Notebook: side-chain swaps in a 70-residue minibinder against a TIGR03067 domain-containing protein

The target is a TIGR03067 domain-containing protein from Planctomycetaceae bacterium; the sequence used may be one domain of it.

Target sequence: MRVCTLVVMATVLMGAADGLPEDDRDRIQDTWVTISFEVNGRGAPPEAVKDIRTIFKDTDYVQKKGDEILEEGTFTLDPDKKPRQIDFTIGKGQDQGKDQFGIYELDGDTLKICVAAPGAEVRPTEFKTGPESQTVLVVMKRVKP

Starting binder, the first template: MSESAREELANFLAAFLDPEQVSRMLYRFSGKPVDPDDDEDIDRGLRALGFDESFEDYEEQVEVLREALR

Computed backbone of the complex, before any changes:
């Protein structure tokens, strides 16, 4: 009745993971909860943003506060740029029909995005905001399954 | 040094260029327009920003938000 199969798992798992770099387009697929939100150098009250979630699925995104949809549309990534680039095309919401250009940093379960204003034809070059920046900096954490 | 709730609110509101931008932000965060002359709308807008009547300076926050929308 006993099977004498000895299974050594560590080496096999290592080989598969090490052989292929993960694509940011796959890694971003999840629900992300907002940790901090900064506009033009001024931080939002934490209680205002802690229930904001952003869901990336395929090439679509939805941003919610509690049960309310704040914005939705499509996104694209260019991980070959420095900093890495993210573009939003806003499909529904106050800025419907506008593009929004940004940079992102995806480090494990932390996603940081800095974006210019919707409709602006500029892209941030740093993950910071200031009084004259006309930018938003968002830090998010992956929601654990 | 701790920052009062009124000061935290005023500091964030200073990020917005004019009353129209404040109004757009409140619409987005609260789900519908906030009329500065409607007390229930102001309460809803403040709640969306994380403030409610339990704050000792709530009446000051009401006036800060109302003035930012005008």
């Amino acid at each position: 009745m006993r099977v004498c199969t000895l299974v050594v798992m560590a080496t096999v798992l290592m080989g598969a993971a090490d052989g292929l770099p993960e694509d940011d387009r796959d890694r971003i697929q999840d629900t992300w909860v907002t940790i901090s939100f900064e506009v033009n150098g001024r931080g939002a009250p934490p209680e205002a943003v802690k229930d904001i979630r952003t869901i990336f699925k395929d090439t679509d995104y939805v941003q919610k506060k509690g049960d309310e949809i704040l914005e939705e549309g499509t996104f694209t990534l260019d991980p070959d740029k420095k900093p890495r680039q993210i573009d939003f095309t806003i499909g529904k919401g106050q800025d419907q029909g506008k593009d929004q250009f940004g940079i992102y940093e995806l480090d494990g379960d932390t996603l940081k995005i800095c974006v210019a204003a919707p409709g602006a034809e500029v892209r941030p070059t740093e993950f910071k905001t200031g009084p004259e920046s006309q930018t938003v900096l968002v830090v998010m954490k992956r929601v654990k399954p | 040094m701790s920052e009062s709730a009124r000061e935290e609110l005023a500091n964030f509101l200073a990020a917005f260029l004019d009353p129209e931008q404040v109004s757009r932000m409140l619409y987005r965060f609260s789900g519908k327009p906030v009329d500065p002359d409607d007390d229930e709308d102001i309460d809803r807008g403040l709640r969306a920003l994380g403030f409610d009547e339990s704050f000792e300076d709530y009446e000051e926050q009401v006036e800060v938000l109302r003035e930012a929308l005008r």

Nothing here has been tested at the bench: the structures are modelled, and every effect on binding is a computed prediction.

1. Step 1 makes two swaps in the binder, F12Y on helix 1 and F29Q on helix 2. The pair is predicted to weaken binding greatly, and the template stays as it is. In the template, binder Phe12 lies against target Gly43, Ala44 and Pro45, while binder Phe29 rests on target Ile52. With Tyr12 and Gln29 the model finds no placement it can trust, so no new contacts can be read. Both swaps add polarity where the template has purely nonpolar rings, which may be the trouble, but the pair cannot be separated here.

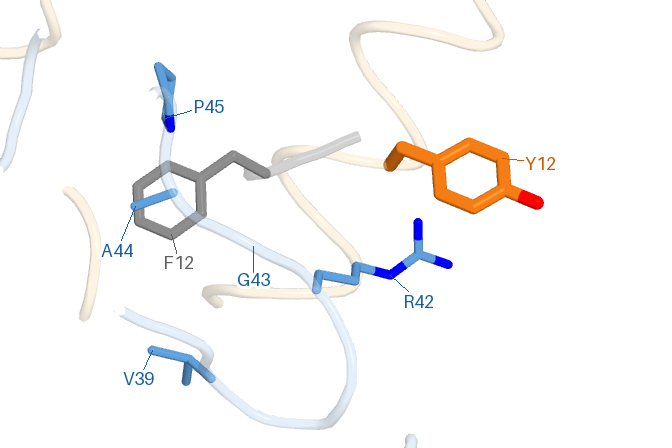
Close-up of F12Y, laid onto the earlier design's pose, with the old side chain gray, the new one orange and target residues Val39, Arg42, Gly43, Ala44 and Pro45 blue. Only one of the repeated predictions is pictured each time, with dashes for its possible hydrogen bonds; the text goes by what most predictions agree on, which may be fewer bonds.

2. Step 2 makes one swap, F29H, on helix 2 of the binder. It is predicted to bind much more weakly, and the template is kept. Phe29 covers target Ile52 in the template; for His29 the model gives no dependable pose. Since this swap stands alone, the predicted loss belongs to it. Histidine is aromatic too, but smaller and more polar than phenylalanine, so a likely reason is that it suits the nonpolar Ile52 less well.

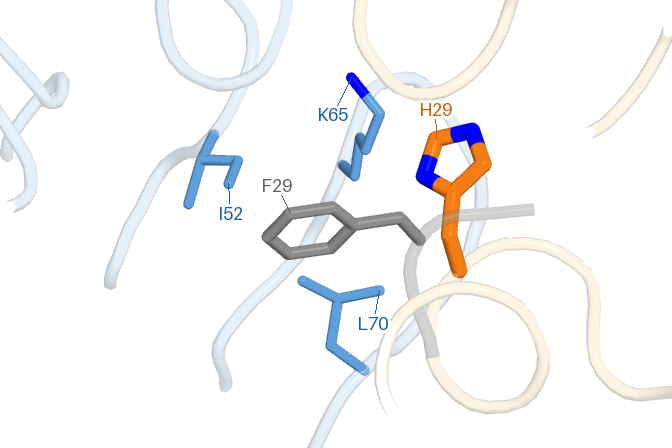
Close-up of F29H, laid onto the earlier design's pose, with target residues Ile52, Lys65 and Leu70 drawn.

3. Step 3 joins F12T on helix 1 with L49K on helix 3. This double swap is computed to be strongly unfavorable, and the template does not change. Phe12 sits over target Gly43, Ala44 and Pro45, and binder Leu49 lies against target Ala48. Neither Thr12 nor Lys49 is placed reliably. Threonine is much smaller than phenylalanine, and lysine brings a charge to a spot where leucine meets an alanine; either could plausibly hurt, and the step does not say which does.

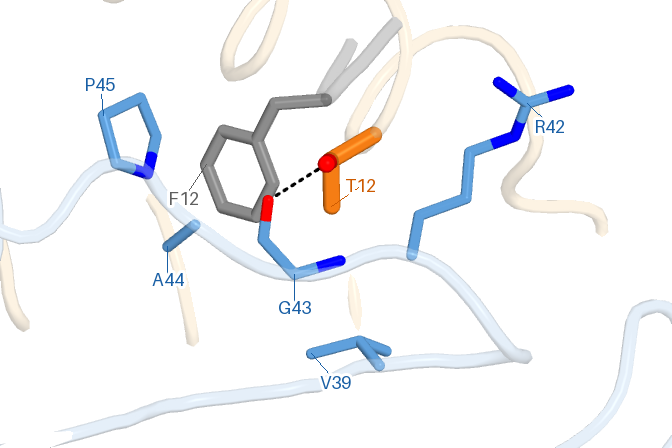
Close-up of F12T, with target residues Val39, Arg42, Gly43, Ala44 and Pro45 drawn.

4. Step 4 makes one swap, L17R, in the loop after helix 1. It is predicted to bind more tightly, and the design with Arg17 becomes the template. Leu17 has no lasting contact with the target. Arg17 forms a salt bridge with target Glu132, and elsewhere binder Phe29 now also lies against target Ala48. The simplest inference is that a positive charge facing a negative one replaces a side chain that was doing little at the interface.

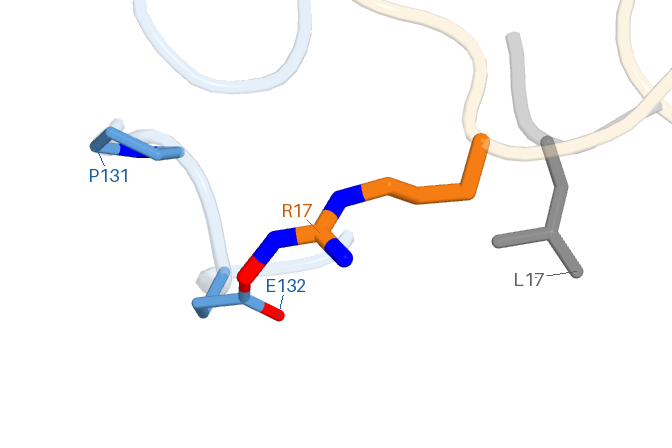
Close-up of L17R, with target residues Pro131 and Glu132 drawn.

5. Step 5 swaps two neighbors on helix 1, N11D and F12E. The model makes this variant much less likely to bind, so the Arg17 template remains. Residue 11 only grazes target Arg42, before and after. Residue 12 changes more: Phe12 covers target Gly43, Ala44 and Pro45, whereas Glu12 has just a slight touch on Arg42. The binder also shifts on the target. Binder Glu8 leaves Pro45, Ala15 leaves Val39, and Arg24 loses its backbone hydrogen bond to Gln94, while Arg17 reaches Gln134, Ser23 hydrogen-bonds to Gln94 and Arg24 meets Pro118. A charged side chain is probably a poor stand-in for a ring over Ala44 and Pro45, although N11D came along with it.

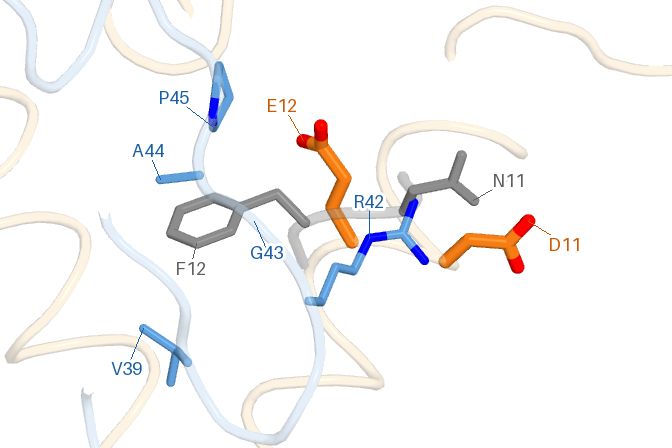
Close-up of F12E and N11D, with target residues Val39, Arg42, Gly43, Ala44 and Pro45 drawn.

6. Step 6 pairs L49V on helix 3 with F51S in the loop that follows. Together they are predicted to weaken binding by a large margin, and the template holds. Val49 still rests against target Ala48, but Ser51 has no stable contact where Phe51 had covered target Pro45. The pose moves as well: binder Glu8 comes off Pro45, Ala15 off Val39, and Arg24 gives up its backbone hydrogen bond to Gln94, with Phe29 gaining Ala44. The loss of nonpolar cover on Pro45 fits the result, but the two swaps are not tested apart.

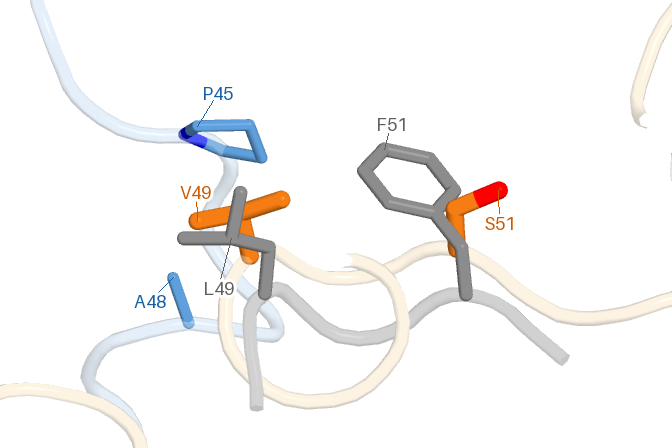
Close-up of L49V and F51S, with target residues Pro45 and Ala48 drawn.

7. Step 7 combines Y27Q on helix 2 with A48Y on helix 3. The outcome is predicted to be weaker binding, a plain loss rather than a large one, and the template stands. Tyr27 lies against target Gln94, while Gln27 hardly reaches it. Binder Ala48 makes a backbone hydrogen bond to target Lys65; Tyr48 instead lays its side chain on that lysine, and the hydrogen bond is gone. Binder Phe29 also loses target Phe37 and Val49. Perhaps the bulk of Tyr48 disturbs its surroundings, but Y27Q could share the blame.

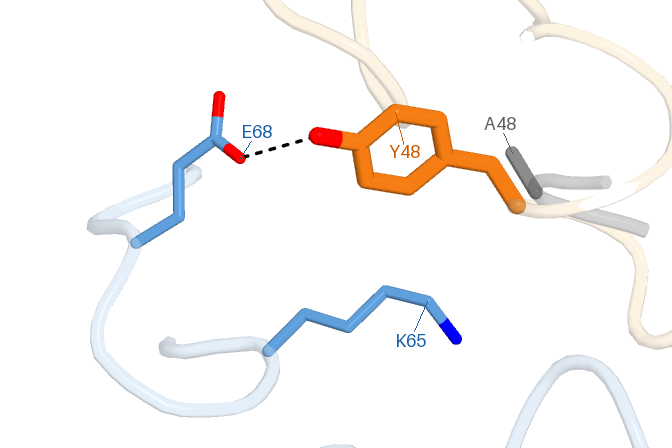
Close-up of A48Y, with target residues Lys65 and Glu68 drawn.

8. Step 8 brings together R28N on helix 2 and Q61L on helix 4. The pair is computed to be favorable, and the template now carries Asn28 and Leu61 as well as Arg17. Arg28 had a hydrogen bond to target Gln63 and a salt bridge with target Glu71. Asn28 has neither, and hydrogen-bonds to target Gln94 instead. Residue 61 has no steady target contact in either form. On contacts alone the gain is not obvious, since a salt bridge is given up, and the step does not show which swap brings it.

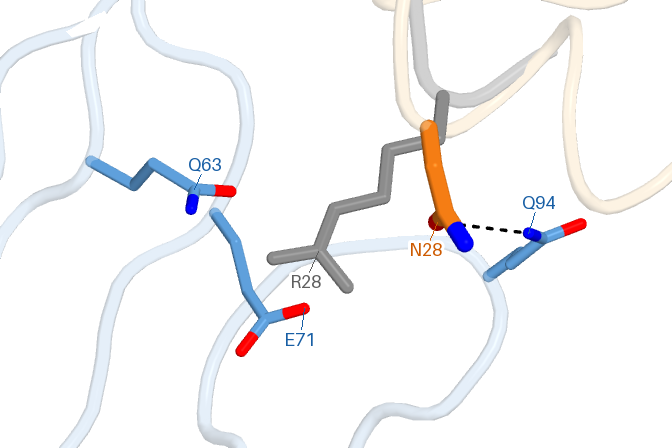
Close-up of R28N, with target residues Gln63, Glu71 and Gln94 drawn.

9. Step 9 is a lone swap on helix 1, F12Q. Binding is predicted to be much weaker, and the template is unchanged. Phe12 is still the residue over target Gly43, Ala44 and Pro45, and the model cannot place Gln12 there with any certainty. No other swap is involved, so the predicted loss is due to this one. Glutamine is polar and lacks a ring, which probably makes it a poor partner for this mostly nonpolar patch.

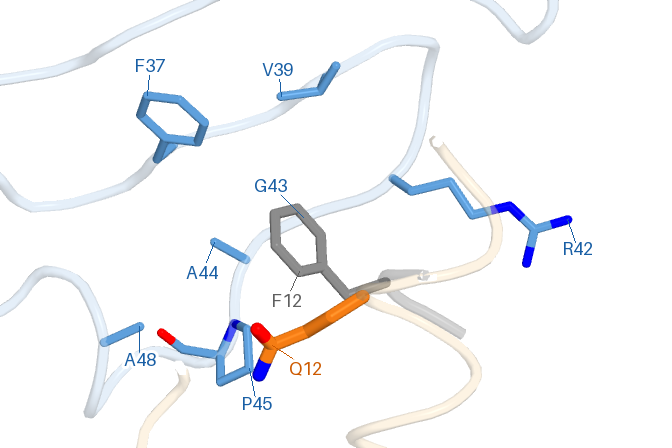
Close-up of F12Q, laid onto the earlier design's pose, with target residues Phe37, Val39, Arg42, Gly43, Ala44, Pro45 and Ala48 drawn.

10. Step 10 swaps two adjacent residues where helix 3 runs into its loop, L49Y and G50E. The model rates the variant far less likely to bind, and the template carries on. Leu49 lightly touches target Pro45 and Ala48, and Gly50 has equally light contact with target Glu47 and Ala48. Neither Tyr49 nor Glu50 gets a believable position. Both new side chains are larger, and Glu50 would bring a negative charge near target Glu47, a possible source of repulsion, though the two effects stay tangled.

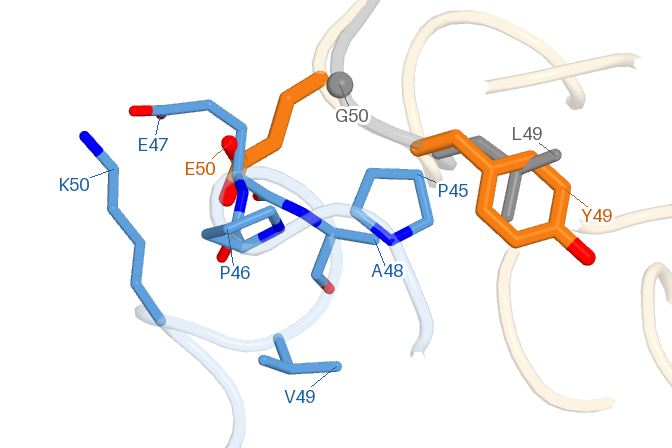
Close-up of G50E and L49Y, laid onto the earlier design's pose, with target residues Pro45, Pro46, Glu47, Ala48, Val49 and Lys50 drawn.

11. Step 11 couples A14S on helix 1 with R24M on helix 2. It is predicted to bind far more weakly, and the template keeps Ala14 and Arg24. Ser14 gains a hydrogen bond to target Arg42, which Ala14 had only lain against. Met24 keeps the backbone hydrogen bond to target Gln94 and the contact with that residue, but the salt bridge between Arg24 and target Asp95 disappears. So does the closeness of Arg24 to the like-charged Lys98. Losing the charge pair with Asp95 is the likelier cause, without proof that A14S is harmless.

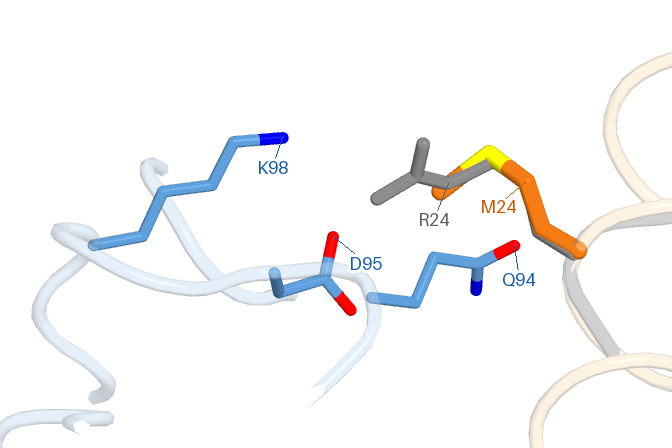
Close-up of R24M, with target residues Gln94, Asp95 and Lys98 drawn.

12. Step 12 sets Q21H on helix 2 beside A48Q on helix 3. Binding is predicted to weaken greatly, and the template stays put. Gln21 makes only a faint contact with target Gln134, which His21 loses. Binder Ala48 has its backbone hydrogen bond to target Lys65; Gln48 rests on the same lysine without that bond. As with Tyr48, a bigger side chain comes with the loss of the backbone bond, which may matter here, but Q21H is not ruled out.

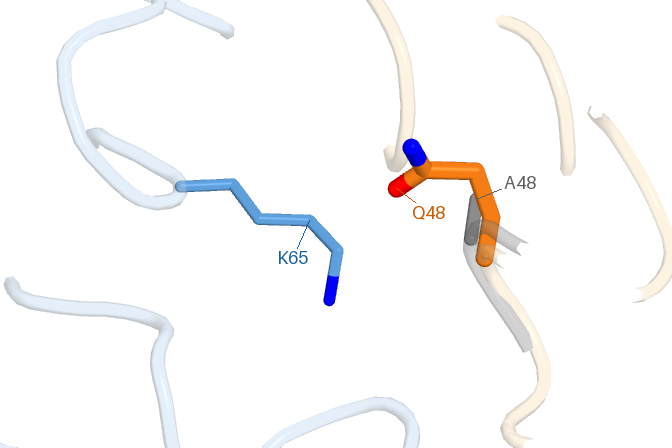
Close-up of A48Q, with target residue Lys65 drawn.

13. Step 13 pairs A15F on helix 1 with N28S on helix 2. The double swap is computed to be highly unfavorable, and the template is retained. Ala15 lies against target Val39 and Arg42, and its backbone hydrogen-bonds to target Asn40. Asn28 holds its hydrogen bond to target Gln94. With Phe15 and Ser28 the model has no firm pose to offer. Phenylalanine is far larger than alanine and may not fit so close to the target, but this step alone cannot clear N28S.

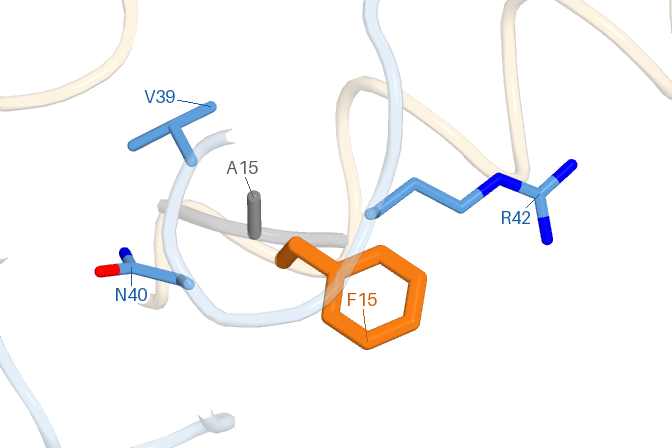
Close-up of A15F, with target residues Val39, Asn40 and Arg42 drawn.

14. Step 14 removes two side chains' worth of contact, with E8A on helix 1 and Y27G on helix 2. The variant is predicted to bind much more weakly, and the template is not replaced. Glu8 rests on target Pro45, and Tyr27 on target Gln94; Ala8 and Gly27 merely skim those same residues. Binder Arg24 also loses its packing against Gln94, while Phe12 picks up target Phe37. The smaller side chains leave less surface in contact, a sensible reason for the loss, which the two swaps may share.

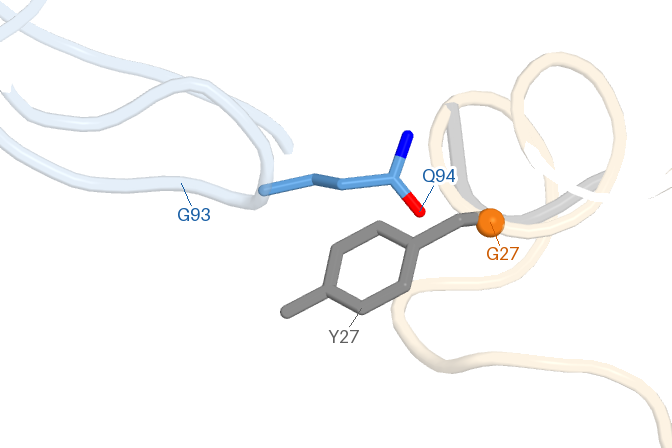
Close-up of Y27G, with target residues Gly93 and Gln94 drawn.

15. Step 15 is a single swap on helix 2, S30F. By the model it is much less likely to bind, and Ser30 stays in the template. Ser30 only brushes target Glu68 and Leu70. Phe30 does find new partners, target Ala48 and Lys65, yet binder Phe29 loses its contact with Ala48 and Arg24 loses its backbone hydrogen bond to Gln94. The added bulk probably costs more in established contacts than it brings in new ones.

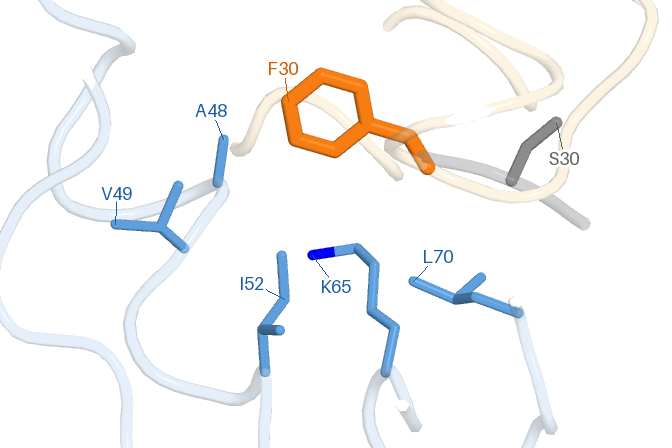
Close-up of S30F, with target residues Ala48, Val49, Ile52, Lys65 and Leu70 drawn.

16. Step 16 returns to helix 1 with N11Q and F12M. This pair is predicted to weaken binding severely, and the template persists. Asn11 hydrogen-bonds to target Arg42, and Gln11 barely meets it. Met12 touches target Phe37, Val39, Arg42 and Ala44 but no longer covers Gly43 or Pro45. The binder shifts: Ala14 leaves Arg42, and Ala15 loses both Val39 and its backbone bond to Asn40, while Met1, Ser2 and Ala5 gain contacts at Glu47 and Pro45. Methionine is nonpolar but has no ring, so greasiness alone may not be enough at position 12; N11Q clouds the reading.

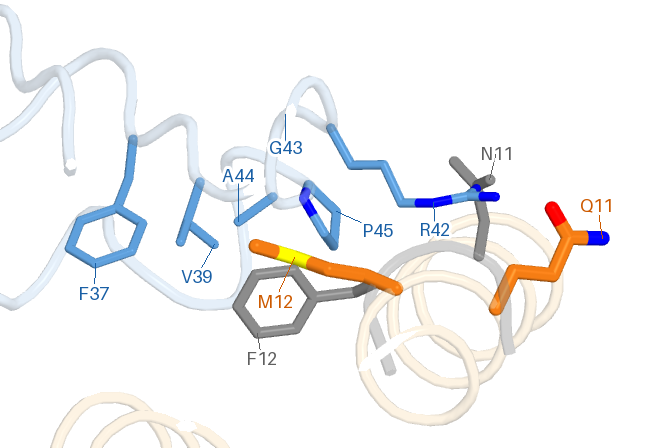
Close-up of F12M and N11Q, with target residues Phe37, Val39, Arg42, Gly43, Ala44 and Pro45 drawn.

17. Step 17 tries A15W on its own, on helix 1. It is predicted to bind much more weakly, and Ala15 remains in the template. Ala15 sits against target Val39 and Arg42 with its backbone bonded to Asn40, and Trp15 cannot be placed with confidence. The swap is alone, so the predicted loss is its own. Size is the likely objection: tryptophan is the largest side chain, and alanine one of the smallest.

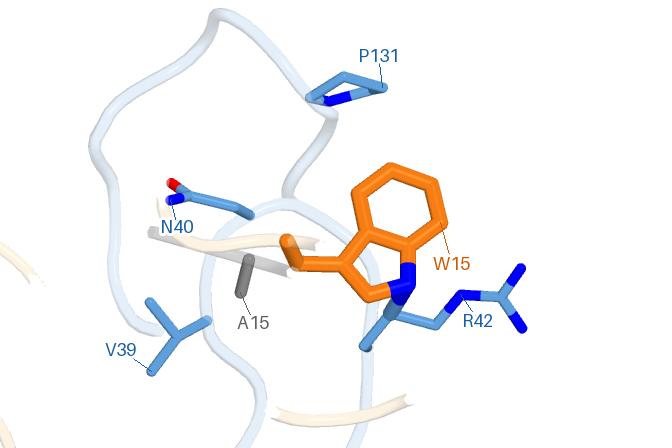
Close-up of A15W, with target residues Val39, Asn40, Arg42 and Pro131 drawn.

18. Step 18 joins F12W on helix 1 with E56P in a loop. The pair is predicted to strengthen binding, and this design becomes the template. Phe12 covers target Gly43, Ala44 and Pro45; Trp12 keeps all three and adds Phe37, Val39 and Arg42. Residue 56 has no steady target contact as Glu or as Pro. A larger aromatic side chain covering more of the same patch is a reasonable explanation, though a share for E56P cannot be excluded.

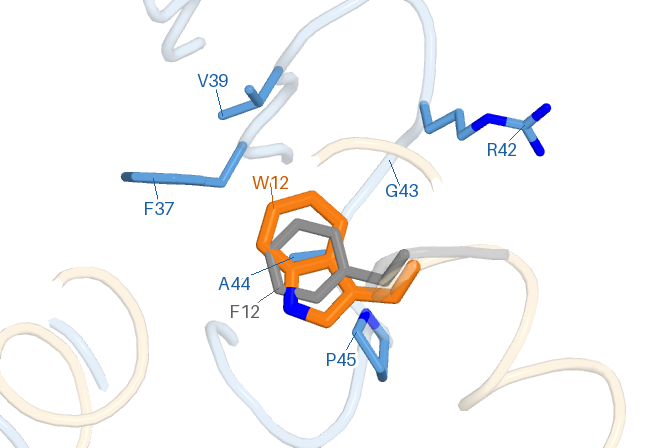
Close-up of F12W, with target residues Phe37, Val39, Arg42, Gly43, Ala44 and Pro45 drawn.

The last template is the best design overall. It differs from the starting binder by F12W, L17R, R28N, E56P and Q61L, and is predicted to bind far more tightly.

Final binder: MSESAREELANWLAAFRDPEQVSRMLYNFSGKPVDPDDDEDIDRGLRALGFDESFPDYEELVEVLREALR

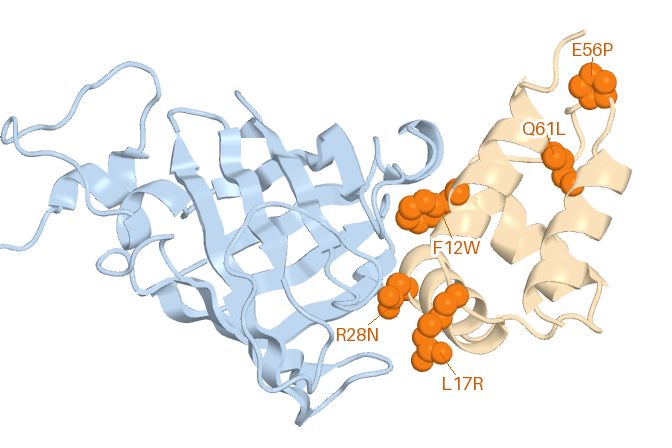
The whole final complex, with the target pale blue, the binder pale orange and the side chains that differ from the start shown as orange spheres.

What this target wants from a binder

The predictions favor a large, nonpolar aromatic side chain at binder position 12, over target Gly43, Ala44 and Pro45. Trp appears in the best design, and Gln fails alone. Thr, Glu and Met fail in company, and Tyr remains unjudged because it was paired with F29Q. Position 29 favors Phe, which in the final model meets target Phe37, Ala44, Ala48, Val49 and Ile52; His alone is predicted to be much worse.

Close to the target, small residues do best. Ala15 should stay small, as Trp alone is predicted to cost a great deal, and Ser30 should not become Phe. Ala48 also seems best left small, though both larger replacements came with other swaps.

Charge helps where it meets its opposite. Arg17 facing target Glu132 is the clearest case, being a single swap. Arg24 facing target Asp95 looks worth keeping, with less certainty. Asn28, bonded to target Gln94, belongs to a favorable pair, but its own share is unknown.

Glu8, Tyr27, Leu49 and Phe51 are also best kept, on the weaker evidence of paired swaps. What the predictions advise against is polar or charged side chains in place of the rings at 12 and 29, and bulk at 15 and 30.